Q: The target is the bacterial addiction module toxin RelE: MAWTIDFDKKAKKEFASLEKSAQNQIDKFLLKLMKSVNPRQFGEALKGNMQSFWRYRVGDYRLICSIHDKVLIVVVLRVKHRKEVYKKNI

The starting nanobody, numbered sequentially along its chain, is: QVQLVESGGGSVQAGGSLRLSCAASGSIFSSASMAWFRQAPGKGREGVAVIRSEKGYADAVKGRFTISQDNAKNTLYLQMNSLKPEDTAMYYCAAVLSYRDPGSLFDASNYLYWGQGTQVTVSS

A: All structures and binding effects discussed here are computed predictions, not measurements.

Q: The first mutant changes binder serine 98 to leucine in CDR3. The serine lies against target Phe15 and Asp27, hydrogen bonding to the latter through both backbone and side chain. What is the expected effect on binding?

A: It is likely impaired relative to the parent sequence, which stays as it is. No reliable binding pose emerges. One inference is that leucine is too bulky for this spot.

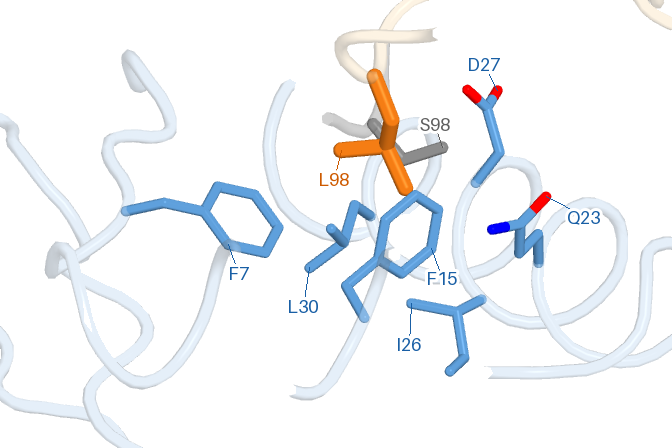
Serine 98 to leucine, with the old side chain gray, the new one orange, and target residues including Phe15 and Asp27 blue. Dashes in these pictures mark polar contacts in a single prediction; the discussion ignores those that don't recur across predictions.

Q: Next come serine 27 to phenylalanine and serine 31 to asparagine in CDR1, with valine 96 to glycine and serine 109 to threonine in CDR3. Ser27 grazes target Ala2 and Met34, Ser31 hydrogen bonds to the target's Ile5 backbone, Val96 brushes target Asp27, and Ser109 hydrogen bonds to target Lys20. Is this an upgrade?

A: No, it is a large predicted downgrade, and none of the mutations is kept. The binder cannot be placed with confidence. Disturbed serine hydrogen bonds could contribute, but no single mutation can be blamed.

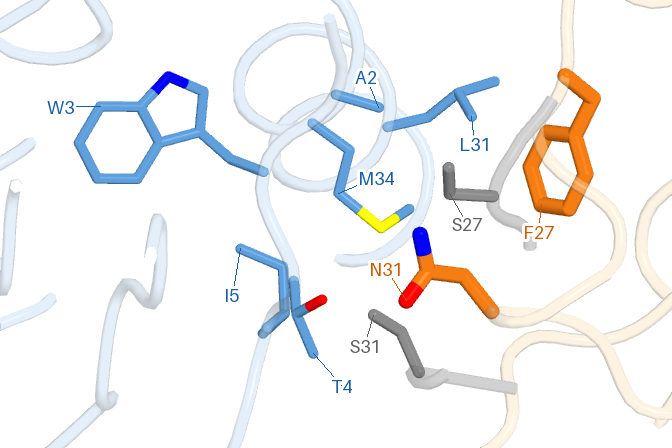
Serine 31 to asparagine and serine 27 to phenylalanine, near target Ala2, Ile5 and Met34.

Q: Within CDR3, take leucine 97 to alanine, tyrosine 99 to phenylalanine, arginine 100 to leucine and tyrosine 113 to phenylalanine. Leu97 contacts target Asp27, Leu31 and Met34; Tyr99 target Phe7, Lys12 and Phe15; Arg100 target Gln23 and Asn24; and Tyr113 target Asp27 and Leu31. Is complex formation favoured or disfavoured?

A: Strongly disfavoured in the prediction, so the parent sequence stands. There is no dependable pose, perhaps because nonpolar surface and hydrogen bonding groups are removed together.

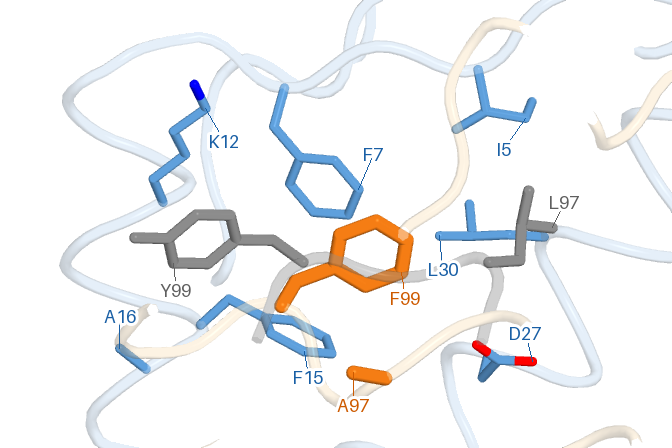
Leucine 97 to alanine and tyrosine 99 to phenylalanine, overlaid on the parent pose near target Phe7, Lys12 and Leu30.

Q: Binder Leu112, in CDR3, rests against target Asn24 and Asp27. Is leucine 112 to threonine bad news for binding?

A: Yes, predicted binding is weaker, and leucine stays. The modelled complex is uncertain, though the shorter threonine may cover this stretch of target helix less well in this sequence.

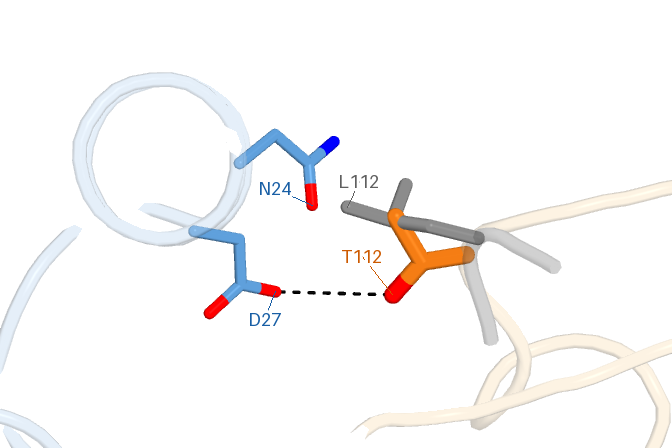
Leucine 112 to threonine, beside target Asn24 and Asp27.

Q: Now pair serine 53 to aspartate in CDR2 with serine 98 to glycine. Ser53 has no steady partner, while Ser98 touches target Phe15 and Asp27. How is binding expected to compare?

A: It is likely improved, and this becomes the parent sequence. Asp53 forms a salt bridge with target Lys12, and Gly98 keeps the backbone hydrogen bond to target Asp27. Binder Arg100 trades its hydrogen bond to target Asn24 for a salt bridge with Asp27, which loses its hydrogen bonds to binder Leu97 and Tyr113. The new charge pairs plausibly outweigh those losses, though this mutant cannot separate the two mutations.

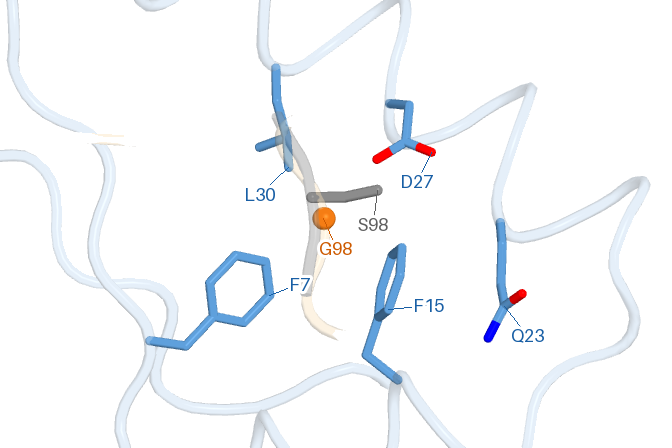
Serine 98 to glycine, near target Phe15, Gln23 and Asp27.

Q: In CDR1, Ile28 only skims target Met34. Is isoleucine 28 to phenylalanine an upgrade?

A: Yes, it is a predicted upgrade and is carried forward. The ring lies against target Leu31 and Met34, and binder Leu97 gains contact with Met34 too. Fuller coverage of this hydrophobic patch seems to outweigh two lost contacts, from binder Gln1 to target Lys35 and from binder Leu112 to target Asn24.

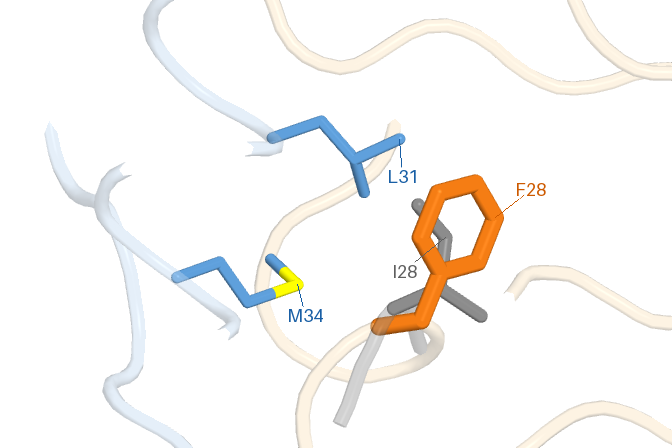
Isoleucine 28 to phenylalanine, beside target Leu31 and Met34.

Q: Consider aspartate 53 to arginine, leucine 97 to tyrosine, tyrosine 99 to arginine and serine 109 to aspartate. Asp53 pairs with target Lys12, Leu97 covers target Leu30, Leu31 and Met34, Tyr99 meets target Phe7, Lys12 and Ala16, and Ser109 bonds to target Lys20. Does this favour the complex?

A: No, it is computed to be heavily disfavoured and is dropped. No trustworthy pose results. Placing two arginines near target Lys12 could turn attraction into repulsion, although the other mutations may matter too.

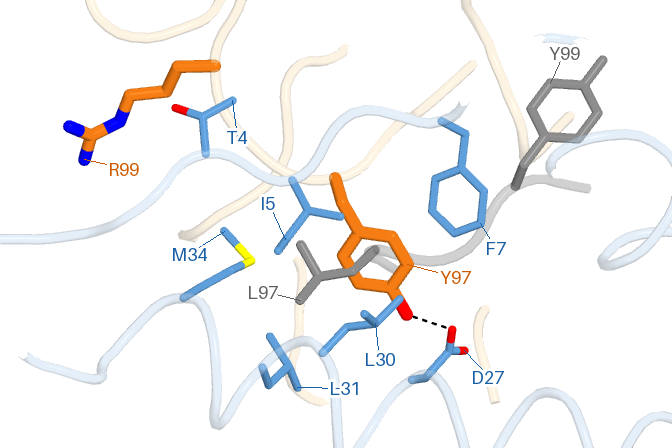
Leucine 97 to tyrosine and tyrosine 99 to arginine, near target Phe7, Leu30, Leu31 and Met34.

Q: Another mutant combines serine 27 to alanine, serine 30 to threonine, leucine 97 to arginine and arginine 100 to tyrosine. In CDR1, Ser27 touches target Ala2 and Ser30 hydrogen bonds to target Thr4. Leu97 sits on the target's hydrophobic patch, and Arg100 pairs with target Asp27. Is that bad news?

A: Yes, very bad news for predicted binding, and the parent sequence is retained. The arrangement is unresolved, but putting a charge on a nonpolar patch while removing a salt bridge is plausibly costly.

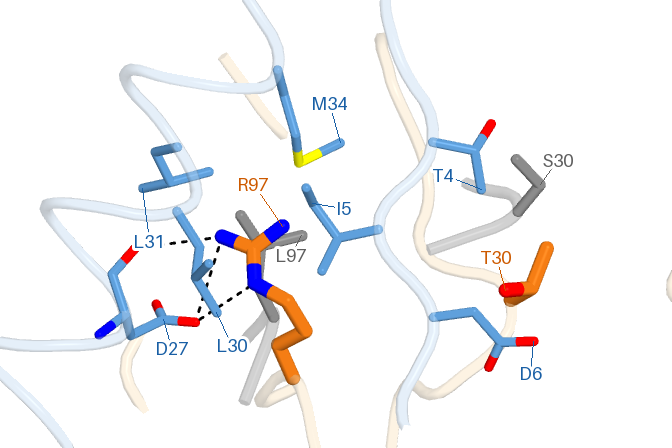
Leucine 97 to arginine and serine 30 to threonine, near target Thr4, Leu30, Leu31 and Met34.

Q: What is expected from serine 27 to leucine, serine 31 to tryptophan, serine 109 to arginine and leucine 112 to tyrosine? These binder residues touch target Ala2, Ile5, Lys20 and Asp27, respectively.

A: Binding is likely much impaired, so the mutant is set aside. It has no convincing pose. Every replacement is larger, suggesting crowding, and the arginine might repel target Lys20.

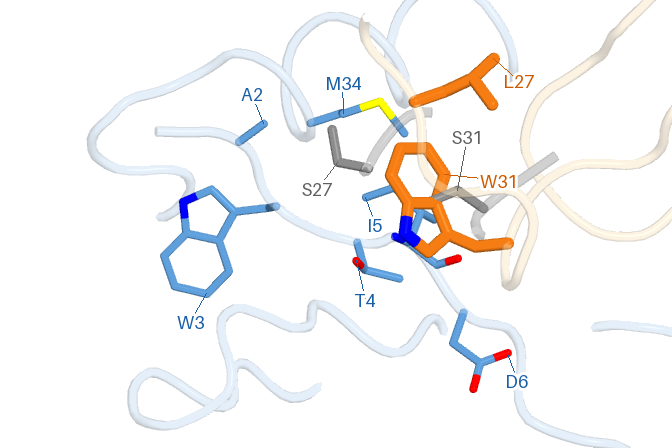
Serine 31 to tryptophan and serine 27 to leucine, overlaid on the parent pose near target Ala2, Thr4 and Ile5.

Q: Binder Tyr113 leans on target Leu31. Is tyrosine 113 to isoleucine an upgrade?

A: No, it is a predicted sideways move, and tyrosine stays. Isoleucine hardly reaches target Leu31. Binder Val2 and Leu112 gain contacts with target Met34 and Lys28, while binder Ser30 and Tyr99 lose theirs with target Thr4 and Phe7. The gains and losses may cancel.

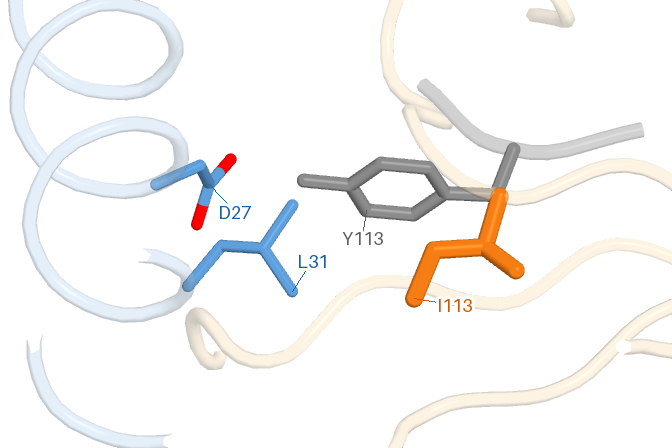
Tyrosine 113 to isoleucine, beside target Asp27 and Leu31.

Q: Take serine 31 to alanine, glycine 98 to asparagine, aspartate 107 to glutamate and tyrosine 113 to phenylalanine. Ser31 bonds to target Ile5 and Gly98 to target Asp27, while CDR3's Asp107 forms a salt bridge with target Lys20 and Tyr113 touches target Leu31. Is complex formation favoured?

A: It is predicted to be sharply disfavoured, and nothing carries forward. The new contacts cannot be read reliably. Alanine lacks the hydroxyl that bonds to the target strand, and asparagine may fit poorly in glycine's place.

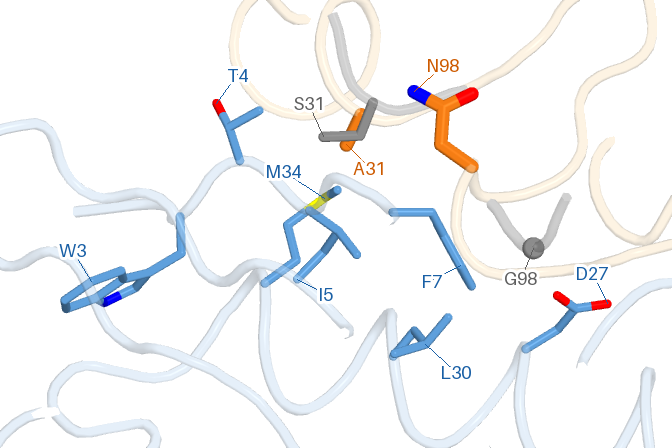
Serine 31 to alanine and glycine 98 to asparagine, overlaid on the parent pose near target Ile5, Phe7 and Asp27.

Q: Binder Gly98 holds target Asp27 through its backbone. Is glycine 98 to lysine, alone, bad news?

A: Yes, modelled binding is far weaker, so glycine remains. Despite its positive charge, lysine finds no steady partner. Binder Leu97 and Tyr99 pick up contacts, but CDR1 loses its hydrogen bonds to target Thr4 and Ile5, and binder Phe28 leaves target Met34. Accommodating the long side chain apparently shifts the binder.

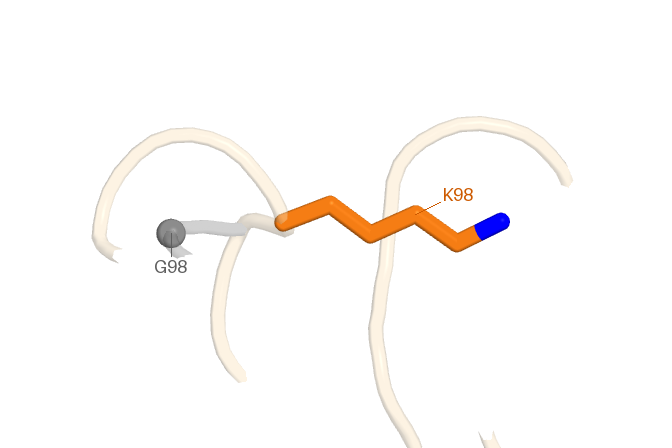
Glycine 98 to lysine, with the parent binder overlaid on the mutant's pose.

Q: Next are phenylalanine 28 to leucine, tyrosine 99 to phenylalanine, serine 104 to alanine and leucine 112 to threonine. Phe28 touches target Leu31 and Met34, Tyr99 target Phe7, Lys12 and Ala16, and Leu112 target Asp27. Ser104, in CDR3, has no stable contact. What is the expected outcome?

A: Binding is likely improved, and all four enter the parent sequence. Phe99 still meets target Phe7 and Lys12, Leu28 only grazes target Met34, Thr112 brushes target Asp27, and Ala104 remains unengaged. Binder Ser27 gains target Met34, while binder Val2 and Arg100 lose target Leu31 and Phe15. These contacts do not explain the gain. Thr112 alone is unfavourable in the starting sequence, so its effect may be outweighed here or depend on context.

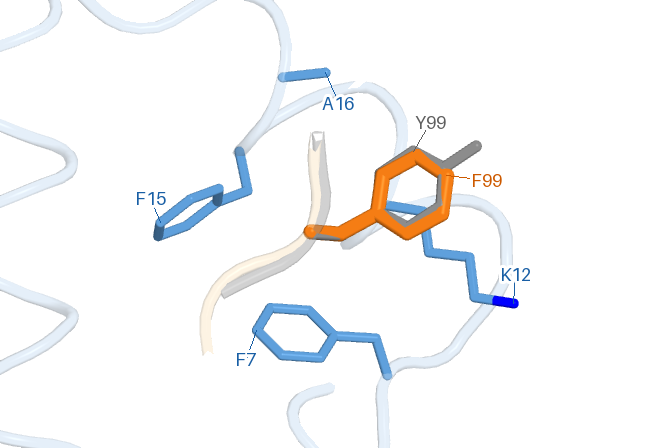
Tyrosine 99 to phenylalanine, near target Phe7, Lys12, Phe15 and Ala16.

Q: Binder Gly98 bonds to target Asp27, which binder Thr112 lightly touches. Is glycine 98 to tyrosine with threonine 112 to asparagine an upgrade?

A: No, it is a steep predicted downgrade and is not adopted. No clear pose is found. Crowding at position 98 would fit the leucine and lysine results, though the asparagine may contribute.

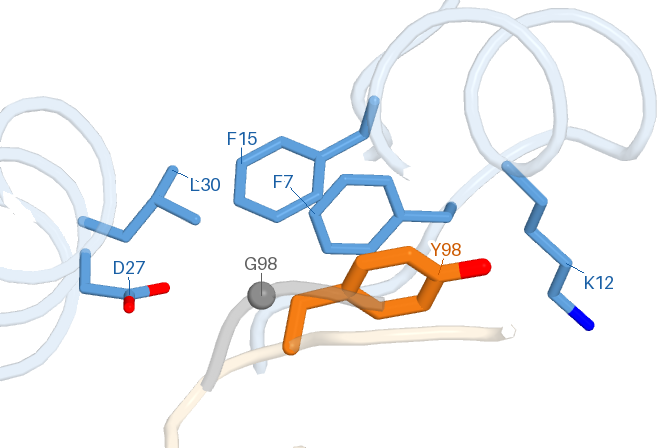
Glycine 98 to tyrosine, overlaid on the parent pose near target Phe7, Phe15 and Asp27.

Q: Binder Arg100 touches target Gln23 and pairs with Asp27, while binder Tyr113 rests on target Leu31. Do arginine 100 to leucine and tyrosine 113 to leucine favour the complex?

A: They greatly disfavour it in the prediction, and both are discarded. The leucines make only glancing contacts, at 100 with target Phe15 and Gln23 and at 113 with target Leu31. Some packing is gained elsewhere, but the arginine's salt bridge disappears, as does that between binder Asp53 and target Lys12. Since isoleucine at 113 is tolerated in an earlier parent, losing arginine is the likelier cause.

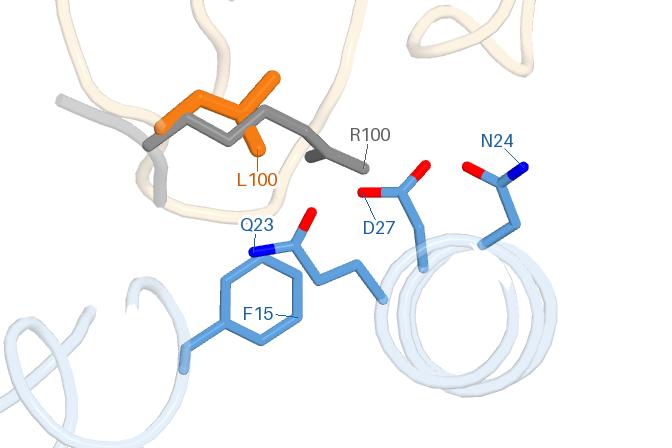
Arginine 100 to leucine, near target Phe15, Gln23, Asn24 and Asp27.

Q: Glycine 98 to serine restores the starting residue where the binder's backbone bonds to target Asp27. Is that bad news?

A: Yes, predicted binding is far worse, and glycine is kept. Serine retains the backbone bond, adds another hydrogen bond to target Asp27 and touches target Phe15, so the contacts do not explain the loss. Glycine may allow a loop shape or close approach that even a small side chain hinders.

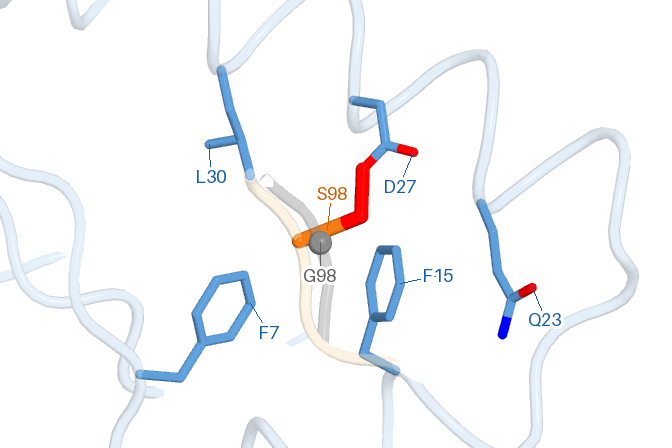
Glycine 98 to serine, near target Phe7, Phe15 and Asp27.

Q: Which design is best overall?

A: It carries isoleucine 28 to leucine, serine 53 to aspartate, serine 98 to glycine, tyrosine 99 to phenylalanine, serine 104 to alanine and leucine 112 to threonine. Its predicted binding is far better than the starting nanobody's, with a confidently modelled interface.

Its sequence is: QVQLVESGGGSVQAGGSLRLSCAASGSLFSSASMAWFRQAPGKGREGVAVIRDEKGYADAVKGRFTISQDNAKNTLYLQMNSLKPEDTAMYYCAAVLGFRDPGALFDASNYTYWGQGTQVTVSS

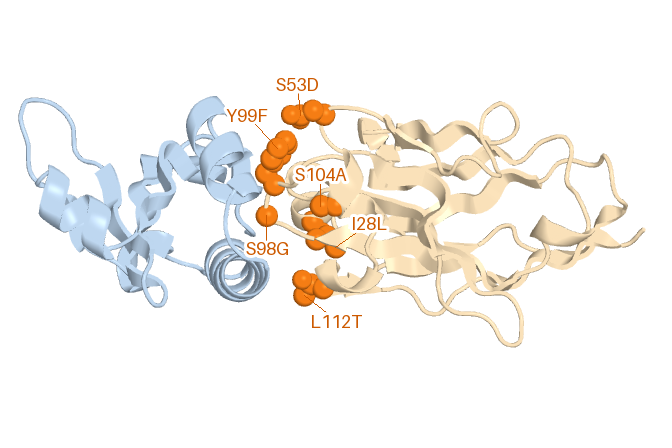
The final complex, with the target pale blue, the binder pale orange and side chains that differ from the start as orange spheres.

Q: What does this target want from a binder?

A: The predictions favour glycine at binder position 98, with its backbone bonded to target Asp27, surrounded by complementary charges: Arg100 for target Asp27, Asp53 for target Lys12 and Asp107 for target Lys20. They favour nonpolar cover from Leu97 over target Leu30, Leu31 and Met34, and an aromatic ring at 99 against target Phe7 and Lys12. Binder serines 30, 31 and 109 supply hydrogen bonds to target Thr4, Ile5 and Lys20. Apart from the glycine, these preferences rest on modelled contacts and combined mutations.

Binder positions 28 and 113 appear to accept more than one hydrophobic residue. The predictions argue against any of the side chains tried at 98, even one that adds contacts, and against combinations that break the salt bridges, replace Leu97 or put bulky residues in place of the interface serines.